Interviewer: A histidine on a loop of the target sits between the two helices of this 71-residue minibinder. The target is an HTH rpiR-type domain-containing protein, possibly just one domain of it.

Target sequence: MVEELMNRYYENLNENDKLICKYIINNKDTCYKLSIDEFASKCNVSTTTLFRFAKKISLPGFSELKARLRLEVESRTNEKSDFLTTVTSSYHKLVEDIKNRDCDNIFENIYKSKRIIVFGSGYAQARVASEFKRIFLPTEKIIFNMHGYDMVDAVGKLAKEDDFVVIISLSGESKGVIKLAETLRLNGVKTLSITRMMNNSLAALCSENLYINSIQLPKEYILDYEISTPYFILIELLFLKYQKYLAQL

Starting binder: NKTGWTKEELERLIEVTKANMKAYREELEEVRNDDADDPDDEIIRQRIIEDLEDNIADDEENLEMFEEDLQ

Computed backbone of the complex, before any changes:
Amino acid sequence: MVEELMNRYYENLNENDKLICKYIINNKDTCYKLSIDEFASKCNVSTTTLFRFAKKISLPGFSELKARLRLEVESRTNEKSDFLTTVTSSYHKLVEDIKNRDCDNIFENIYKSKRIIVFGSGYAQARVASEFKRIFLPTEKIIFNMHGYDMVDAVGKLAKEDDFVVIISLSGESKGVIKLAETLRLNGVKTLSITRMMNNSLAALCSENLYINSIQLPKEYILDYEISTPYFILIELLFLKYQKYLAQL
Amino acid sequence: NKTGWTKEELERLIEVTKANMKAYREELEEVRNDDADDPDDEIIRQRIIEDLEDNIADDEENLEMFEEDLQ
Repeated sequence: MVEELMNRYYENLNENDKLICKYIINNKDTCYKLSIDEFASKCNVSTTTLFRFAKKISLPGFSELKARLRLEVESRTNEKSDFLTTVTSSYHKLVEDIKNRDCDNIFENIYKSKRIIVFGSGYAQARVASEFKRIFLPTEKIIFNMHGYDMVDAVGKLAKEDDFVVIISLSGESKGVIKLAETLRLNGVKTLSITRMMNNSLAALCSENLYINSIQLPKEYILDYEISTPYFILIELLFLKYQKYLAQL
Repeated sequence: NKTGWTKEELERLIEVTKANMKAYREELEEVRNDDADDPDDEIIRQRIIEDLEDNIADDEENLEMFEEDLQ
């Protein structure tokens, strides 16, 4: 059992590794379903830390860790899920929700700001922040794509009331993004959260909130794939709606 | 002043950006030296490398902008 390996090799584990152990023990029935990026995000550790963790408990890699966790929960073959229908239906719903969302307050904040800081909490969110900067380039706003633990404190202390800060997170529950949002709120800085979860701590702290629909893939051992497409759908539609907002001023 | 940051703020941002880059570069070296026997684990390893390289490129772009504005 994976728990036995974690106990056996416990002395080789650092504090971040112990966060992974705690998450596995508390989520034994579900954690094997996650991509490495989702798993790392839920553990509050880097993807690199989780990738290396498997070898620290004497497994050949992350793929074997997931396979063993799966076997402890499932001993029988499951029927094939129609994930393509699920995914495409989720995309249709997301597009319709964004189309109908009144974003005028968000657009006013973009329009009035001199600078926009886009902060991504993990690797995937950093790529989304990079795309936000690229797509919004025609607006001629000064846009910074920022990430990393050390940047949390700097952004929180340096952002001003005429800045706009977009915080992209998966769950909205990582300590870094919560600390950032708390500091920005105290300083009167307008913020936008973009998260996968409806009720989360980050969204509760931010001035405005946008949500992507959670897409649950039937995750097989060999399909270690994180769907980030909903974020990019949101950002492109947001840009197009912003252009429409500008045209009607 | 293209960024709208003060000289003191730029100096702080430069310091933090360099710290981020150093941390990413150390992590990148570790991952590049990892063994991955399973083809799926090798794919994950390659993705982590690309993600770290992308983060370093972001920091390099920001650093260039901050340093130009500091002059």

What surrounds that histidine?

Designer: It is H147, with the target's Y123 and R127 on one side and a hydrophobic patch around F144 and L158 on the other. All structures and binding effects here are computed, and none is measured.

Interviewer: Each mutant makes one swap in the best design so far, initially the starting binder. What does L13Y do, in helix 1?

Designer: Predicted affinity is lower. The leucine rests against the target's L158. Tyrosine also reaches M146, M151 and A154, but the binder's W5 loses its packing on target I117 and L158. The larger ring may crowd its neighbor off the patch.

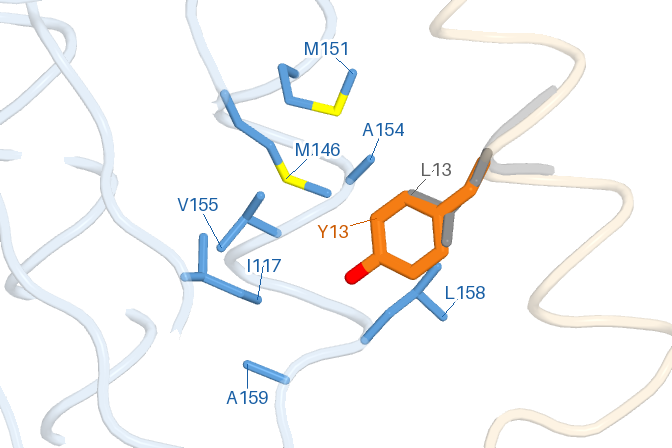
L13Y, with the old side chain gray, the new one orange and target residues, including M146, M151 and L158, blue. Each close-up shows one of several predicted models, with close polar atoms joined by dashes; some don't hold up in repeat predictions, and the text doesn't count them.

Interviewer: What about E9D, in the same helix?

Designer: It is computed to be strongly unfavorable. The glutamate lies against target L158 and forms a salt bridge with K160. Aspartate keeps the charge but is one carbon shorter, so reach may matter, though the mutant has no reliable placement to confirm that.

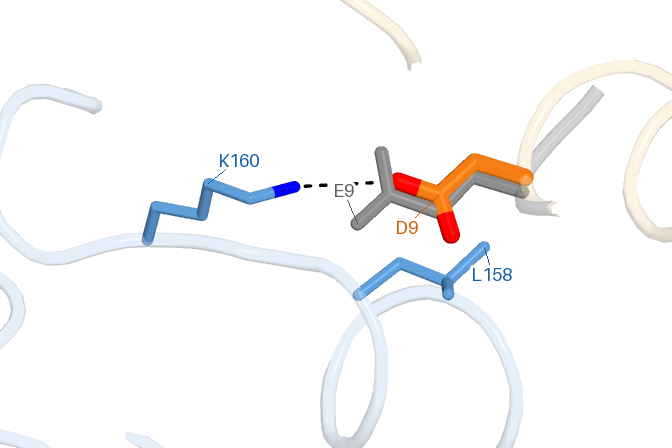
E9D beside the target's L158 and K160.

Interviewer: And the same shortening in helix 2, E61D?

Designer: That is predicted to diminish binding. The glutamate pairs with the target's K133, whereas aspartate makes no lasting contact. Its charge probably falls short of the lysine.

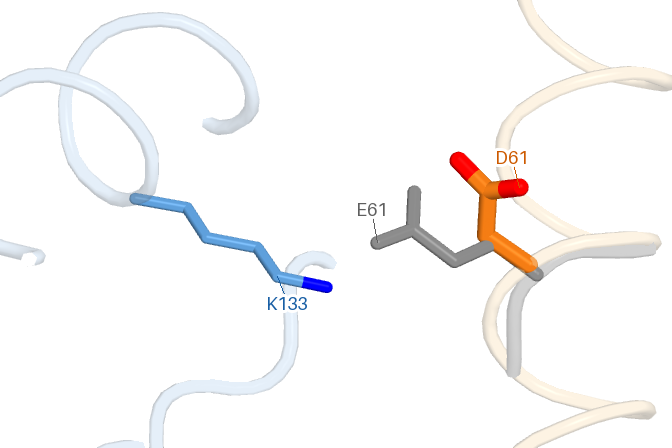
E61D with the target's K133.

Interviewer: How does D51K fare, in helix 2?

Designer: Predicted affinity is far lower. The aspartate packs against target Y123 and sits near the like-charged D37. Lysine might seem a natural way to relieve that repulsion, but the model cannot place the mutant with confidence, so the cause stays open.

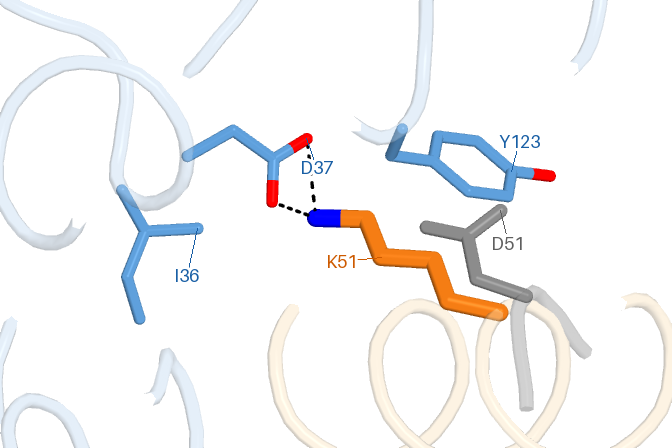
D51K near the target's D37 and Y123.

Interviewer: What happens with D59E, further along that helix?

Designer: It is predicted to be very damaging. The aspartate only grazes target H147, and the glutamate mutant's binding arrangement is uncertain. So faint a contact does not explain the loss.

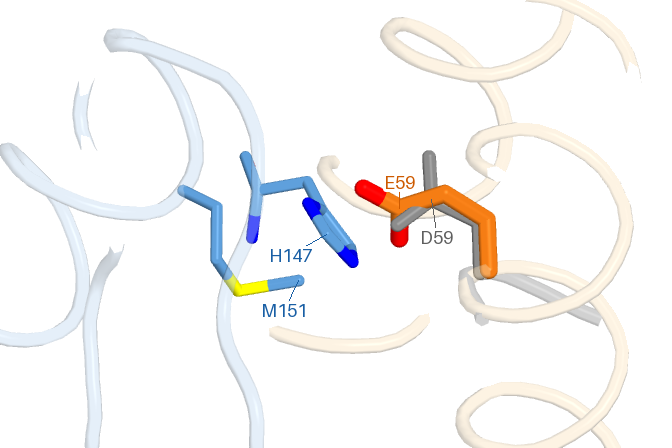
D59E near the target's H147 and M151.

Interviewer: And R47M, also in helix 2?

Designer: The swap is computed to be highly unfavorable. Arginine forms a salt bridge with the target's D37, which neutral methionine cannot do. Losing that pairing is a plausible cause, but there is no trustworthy structure of the mutant complex.

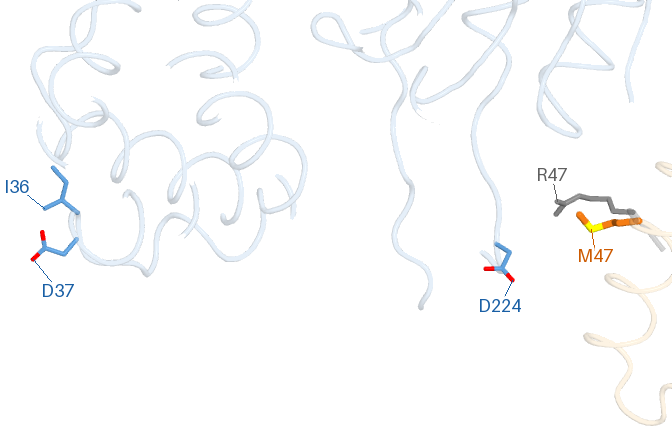
R47M with the target's I36, D37 and D224.

Interviewer: What does D58S do on helix 2?

Designer: It is predicted to diminish binding sharply. Aspartate makes a salt bridge with target R127 and hydrogen bonds to N145 and H147, while serine bonds only to N145. The binder's N55 also loses its hydrogen bond to R127, and although binder D51 picks up a salt bridge to that arginine, it apparently cannot replace the original network.

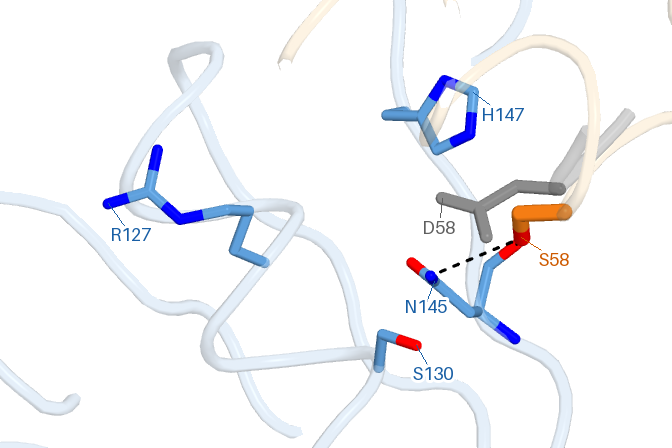
D58S among the target's R127, N145 and H147.

Interviewer: How about I44L, earlier in that helix?

Designer: It is predicted to be tolerated, with essentially no change. Isoleucine touches the target's I36 and F51, and leucine has no stable partner, which suggests this packing contributes little. The isoleucine stays.

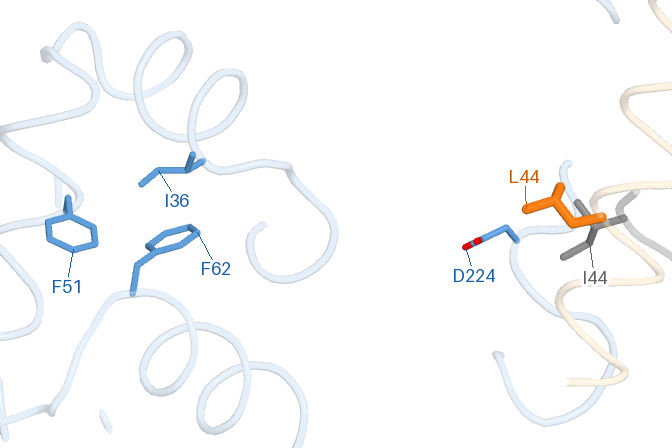
I44L near the target's I36 and F51.

Interviewer: What about E30K, in helix 1?

Designer: Predicted affinity is lower. Glutamate just brushes the target's R52, and lysine makes no persistent contact, though binder I44 now touches target L223. A positive charge near the arginine may be unwelcome, but the contacts offer little evidence.

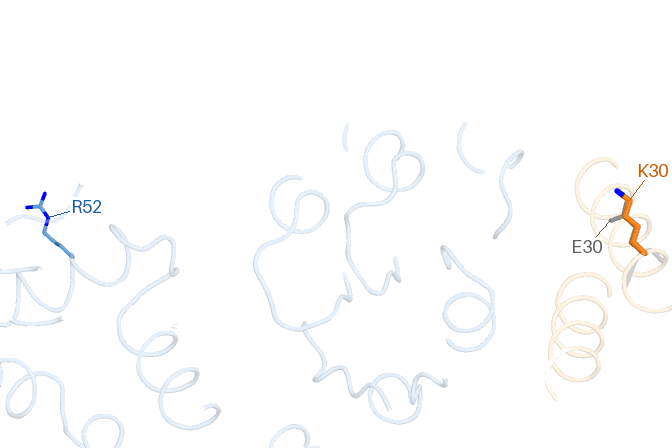
E30K with the target's R52.

Interviewer: Back at position 13, what does L13S do?

Designer: It is predicted to be severely damaging, and the mutant's placement is unreliable. Small, polar serine probably cannot supply the hydrophobic cover that leucine gives the target's L158.

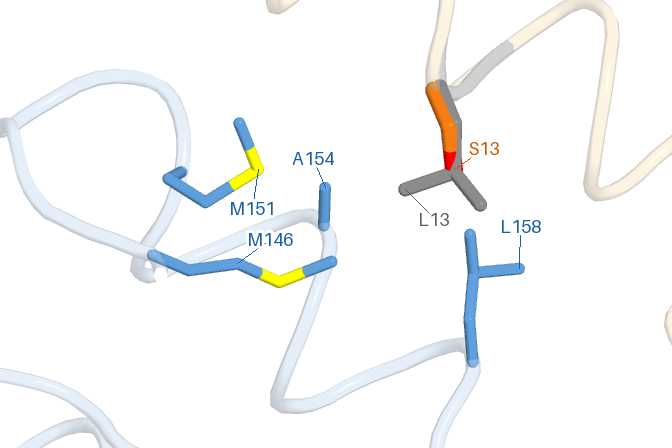
L13S laid onto the earlier design's pose, with the target's M146, M151, A154 and L158.

Interviewer: And N55Y, in the middle of helix 2?

Designer: Predicted affinity falls a long way. Asparagine hydrogen bonds to target R127 and lies against H147. Tyrosine packs against Y123 and H147 and bonds to the Y123 backbone, and binder D54 gains contact with Y123 too. But the bond to R127 disappears, as does the one from binder D58 to H147. The ring seems to disrupt polar contacts worth more than the ones it adds.

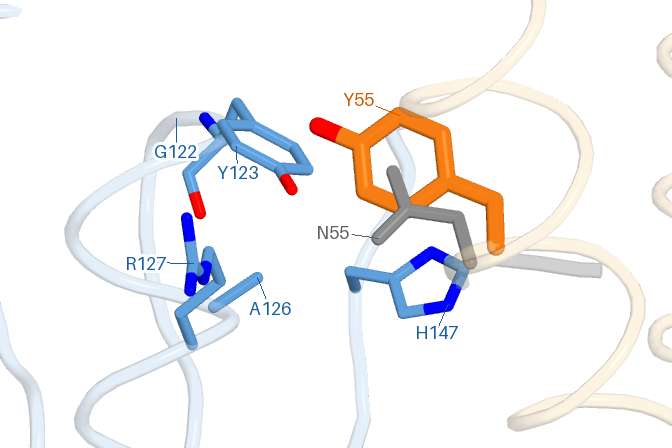
N55Y among the target's Y123, R127 and H147.

Interviewer: How does V16A fare, in helix 1?

Designer: It is predicted to boost binding. Valine presses against the target's D150, M151 and A154, which alanine only skims. However, binder A19 now packs against D150, and binder N20 against G148 and D150, while the salt bridge from binder R12 to target D153 is lost. A smaller side chain may let the helix settle closer. This becomes the best design so far.

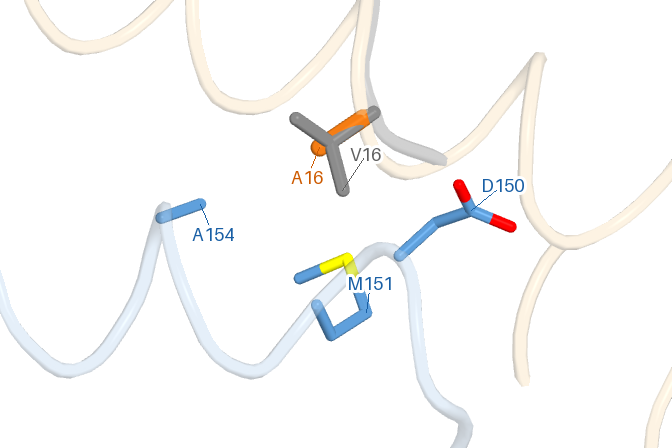
V16A facing the target's D150, M151 and A154.

Interviewer: With that alanine in place, what does I48L do in helix 2?

Designer: The swap is computed to be favorable. Isoleucine contacts target T47 and F51, whereas leucine turns to Y123. Binder N55 also gains packing on Y123, and binder R47 hydrogen bonds to the backbone of target L223. Leucine branches further from the backbone, which may suit both the helix and the tyrosine ring. The best design so far now carries V16A and I48L.

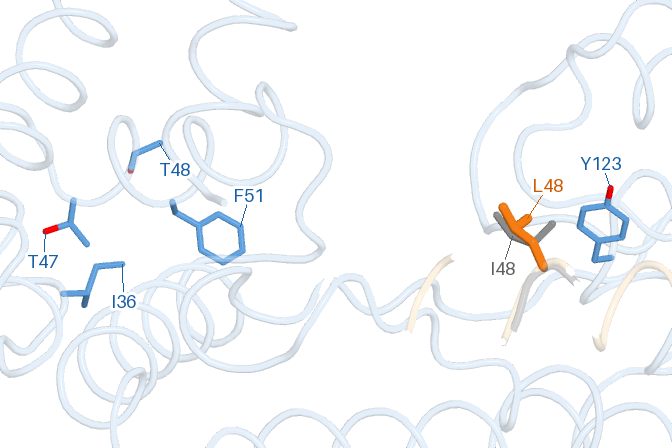
I48L with the target's T47, F51 and Y123.

Interviewer: What about D51H on that background?

Designer: It is predicted to be very damaging. Histidine packs against target Y123 just as aspartate does, but binder D58 loses its hydrogen bond to H147, and binder N20 comes away from D150 and M151. Since lysine also fares poorly here, the position may need a small or acidic side chain.

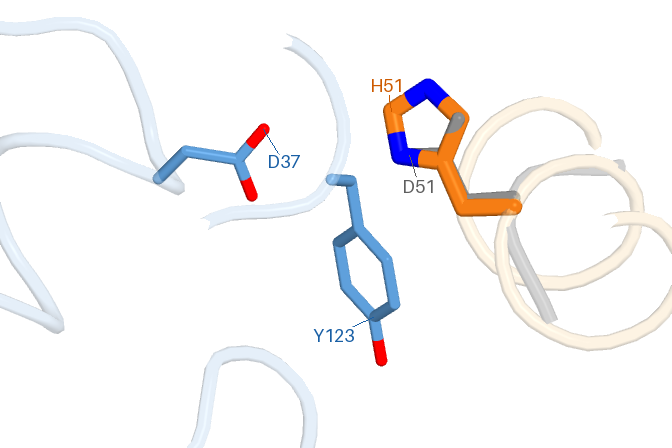
D51H near the target's D37 and Y123, with the old binder laid onto the new pose.

Interviewer: And L13I?

Designer: Predicted affinity is about the same. Isoleucine keeps the contact with target L158 and adds M146 and M151. Binder W5 also reaches M146, and binder N20 bonds to the D150 backbone, without a net benefit. Alongside tyrosine and serine, this suggests that a medium-sized aliphatic side chain fits best. Leucine stays.

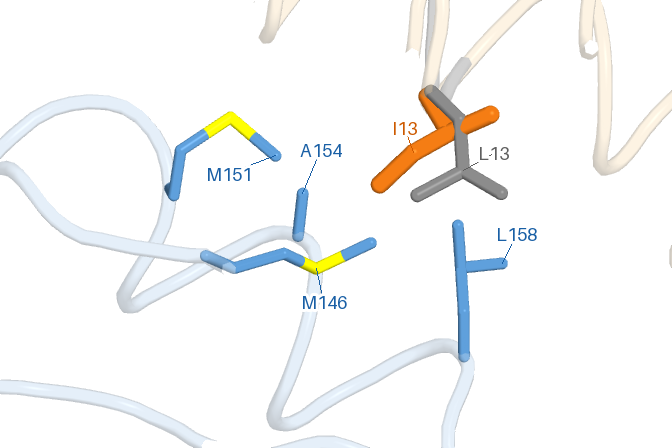
L13I with the target's M146, M151 and L158, the old binder laid onto the new pose.

Interviewer: What does D58E do?

Designer: It is computed to be strongly unfavorable. Glutamate keeps the salt bridge to target R127 and the hydrogen bond to N145, but loses H147. Binder E61 parts from target K133, and binder N20 trades its packing on D150 and M151 for a bond to the D150 backbone. Serine also loses H147, so aspartate's length and charge both seem to matter.

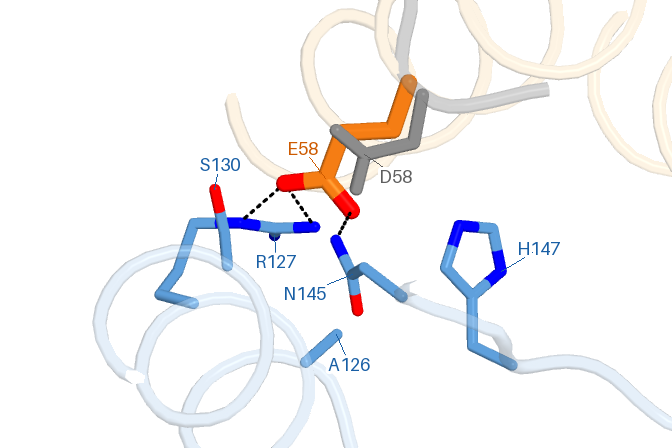
D58E among the target's R127, N145 and H147.

Interviewer: How about N62T, a turn further on?

Designer: Predicted affinity is much lower. Asparagine hydrogen bonds to the backbone of target N145, which the shorter threonine hardly reaches. Binder N20 also loses its packing on D150 and M151, and binder R47 its bond to L223. The amide may help hold the whole binder in register against the target's strand.

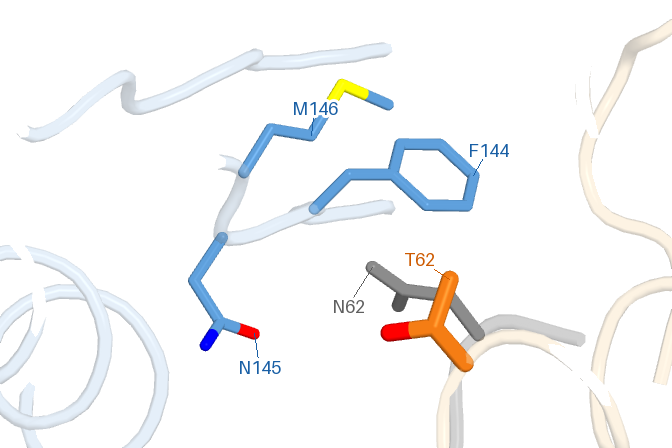
N62T beside the target's F144, N145 and M146.

Interviewer: And W5A, in the loop before helix 1?

Designer: It is predicted to diminish binding. Tryptophan spreads over the target's R115, I117, F144 and L158, while alanine only brushes R115 and L158. Binder R12 shifts from target L158 to K157, binder A16 gains M151, and binder R47 loses its bond to L223. A methyl group probably leaves too much of the patch uncovered.

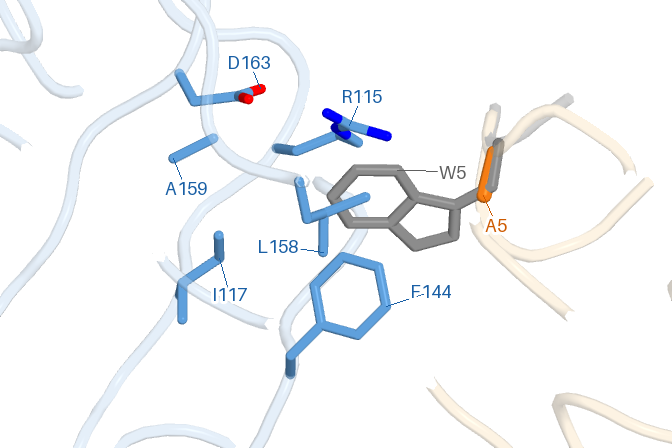
W5A against the target's R115, I117, F144 and L158.

Interviewer: Which design comes out best overall?

Designer: The one with V16A and I48L. Its predicted affinity is far higher than the starting binder's, and its interface is modelled with confidence.

Final binder: NKTGWTKEELERLIEATKANMKAYREELEEVRNDDADDPDDEIIRQRLIEDLEDNIADDEENLEMFEEDLQ

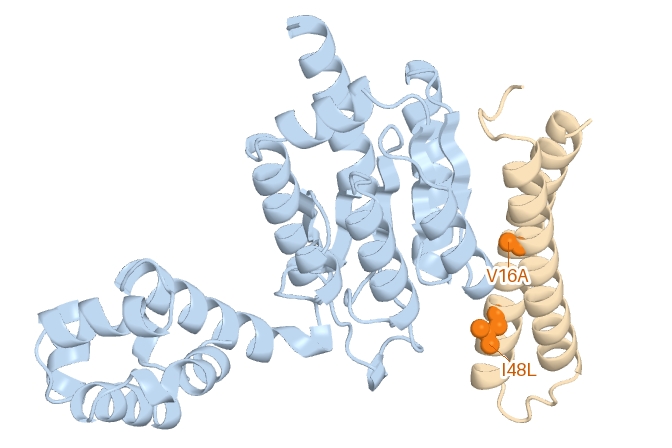
The final complex, with the target pale blue, the binder pale orange and the side chains changed by V16A and I48L as orange spheres.

Interviewer: So what does this target want from a binder?

Designer: Around the target's R127, N145 and H147, the predictions favor compact polar side chains with the right reach: N55, D58 and N62 on the binder. On the hydrophobic patch, they favor a large aromatic at binder position 5 and leucine or isoleucine at 13. They prefer a small alanine at 16, facing target D150, M151 and A154, and leucine at 48, against target Y123.

They also favor full-length glutamates at binder positions 9 and 61, reaching target K160 and K133. Binder E30, R47, D51 and D59 are best kept, though the reasons are less clear, while position 44 accepts leucine or isoleucine. The things to avoid are bulky rings at 13, 51 or 55, changing an acid's length because the charge stays the same, and adding contacts at the expense of the hydrogen bonds around the target's H147.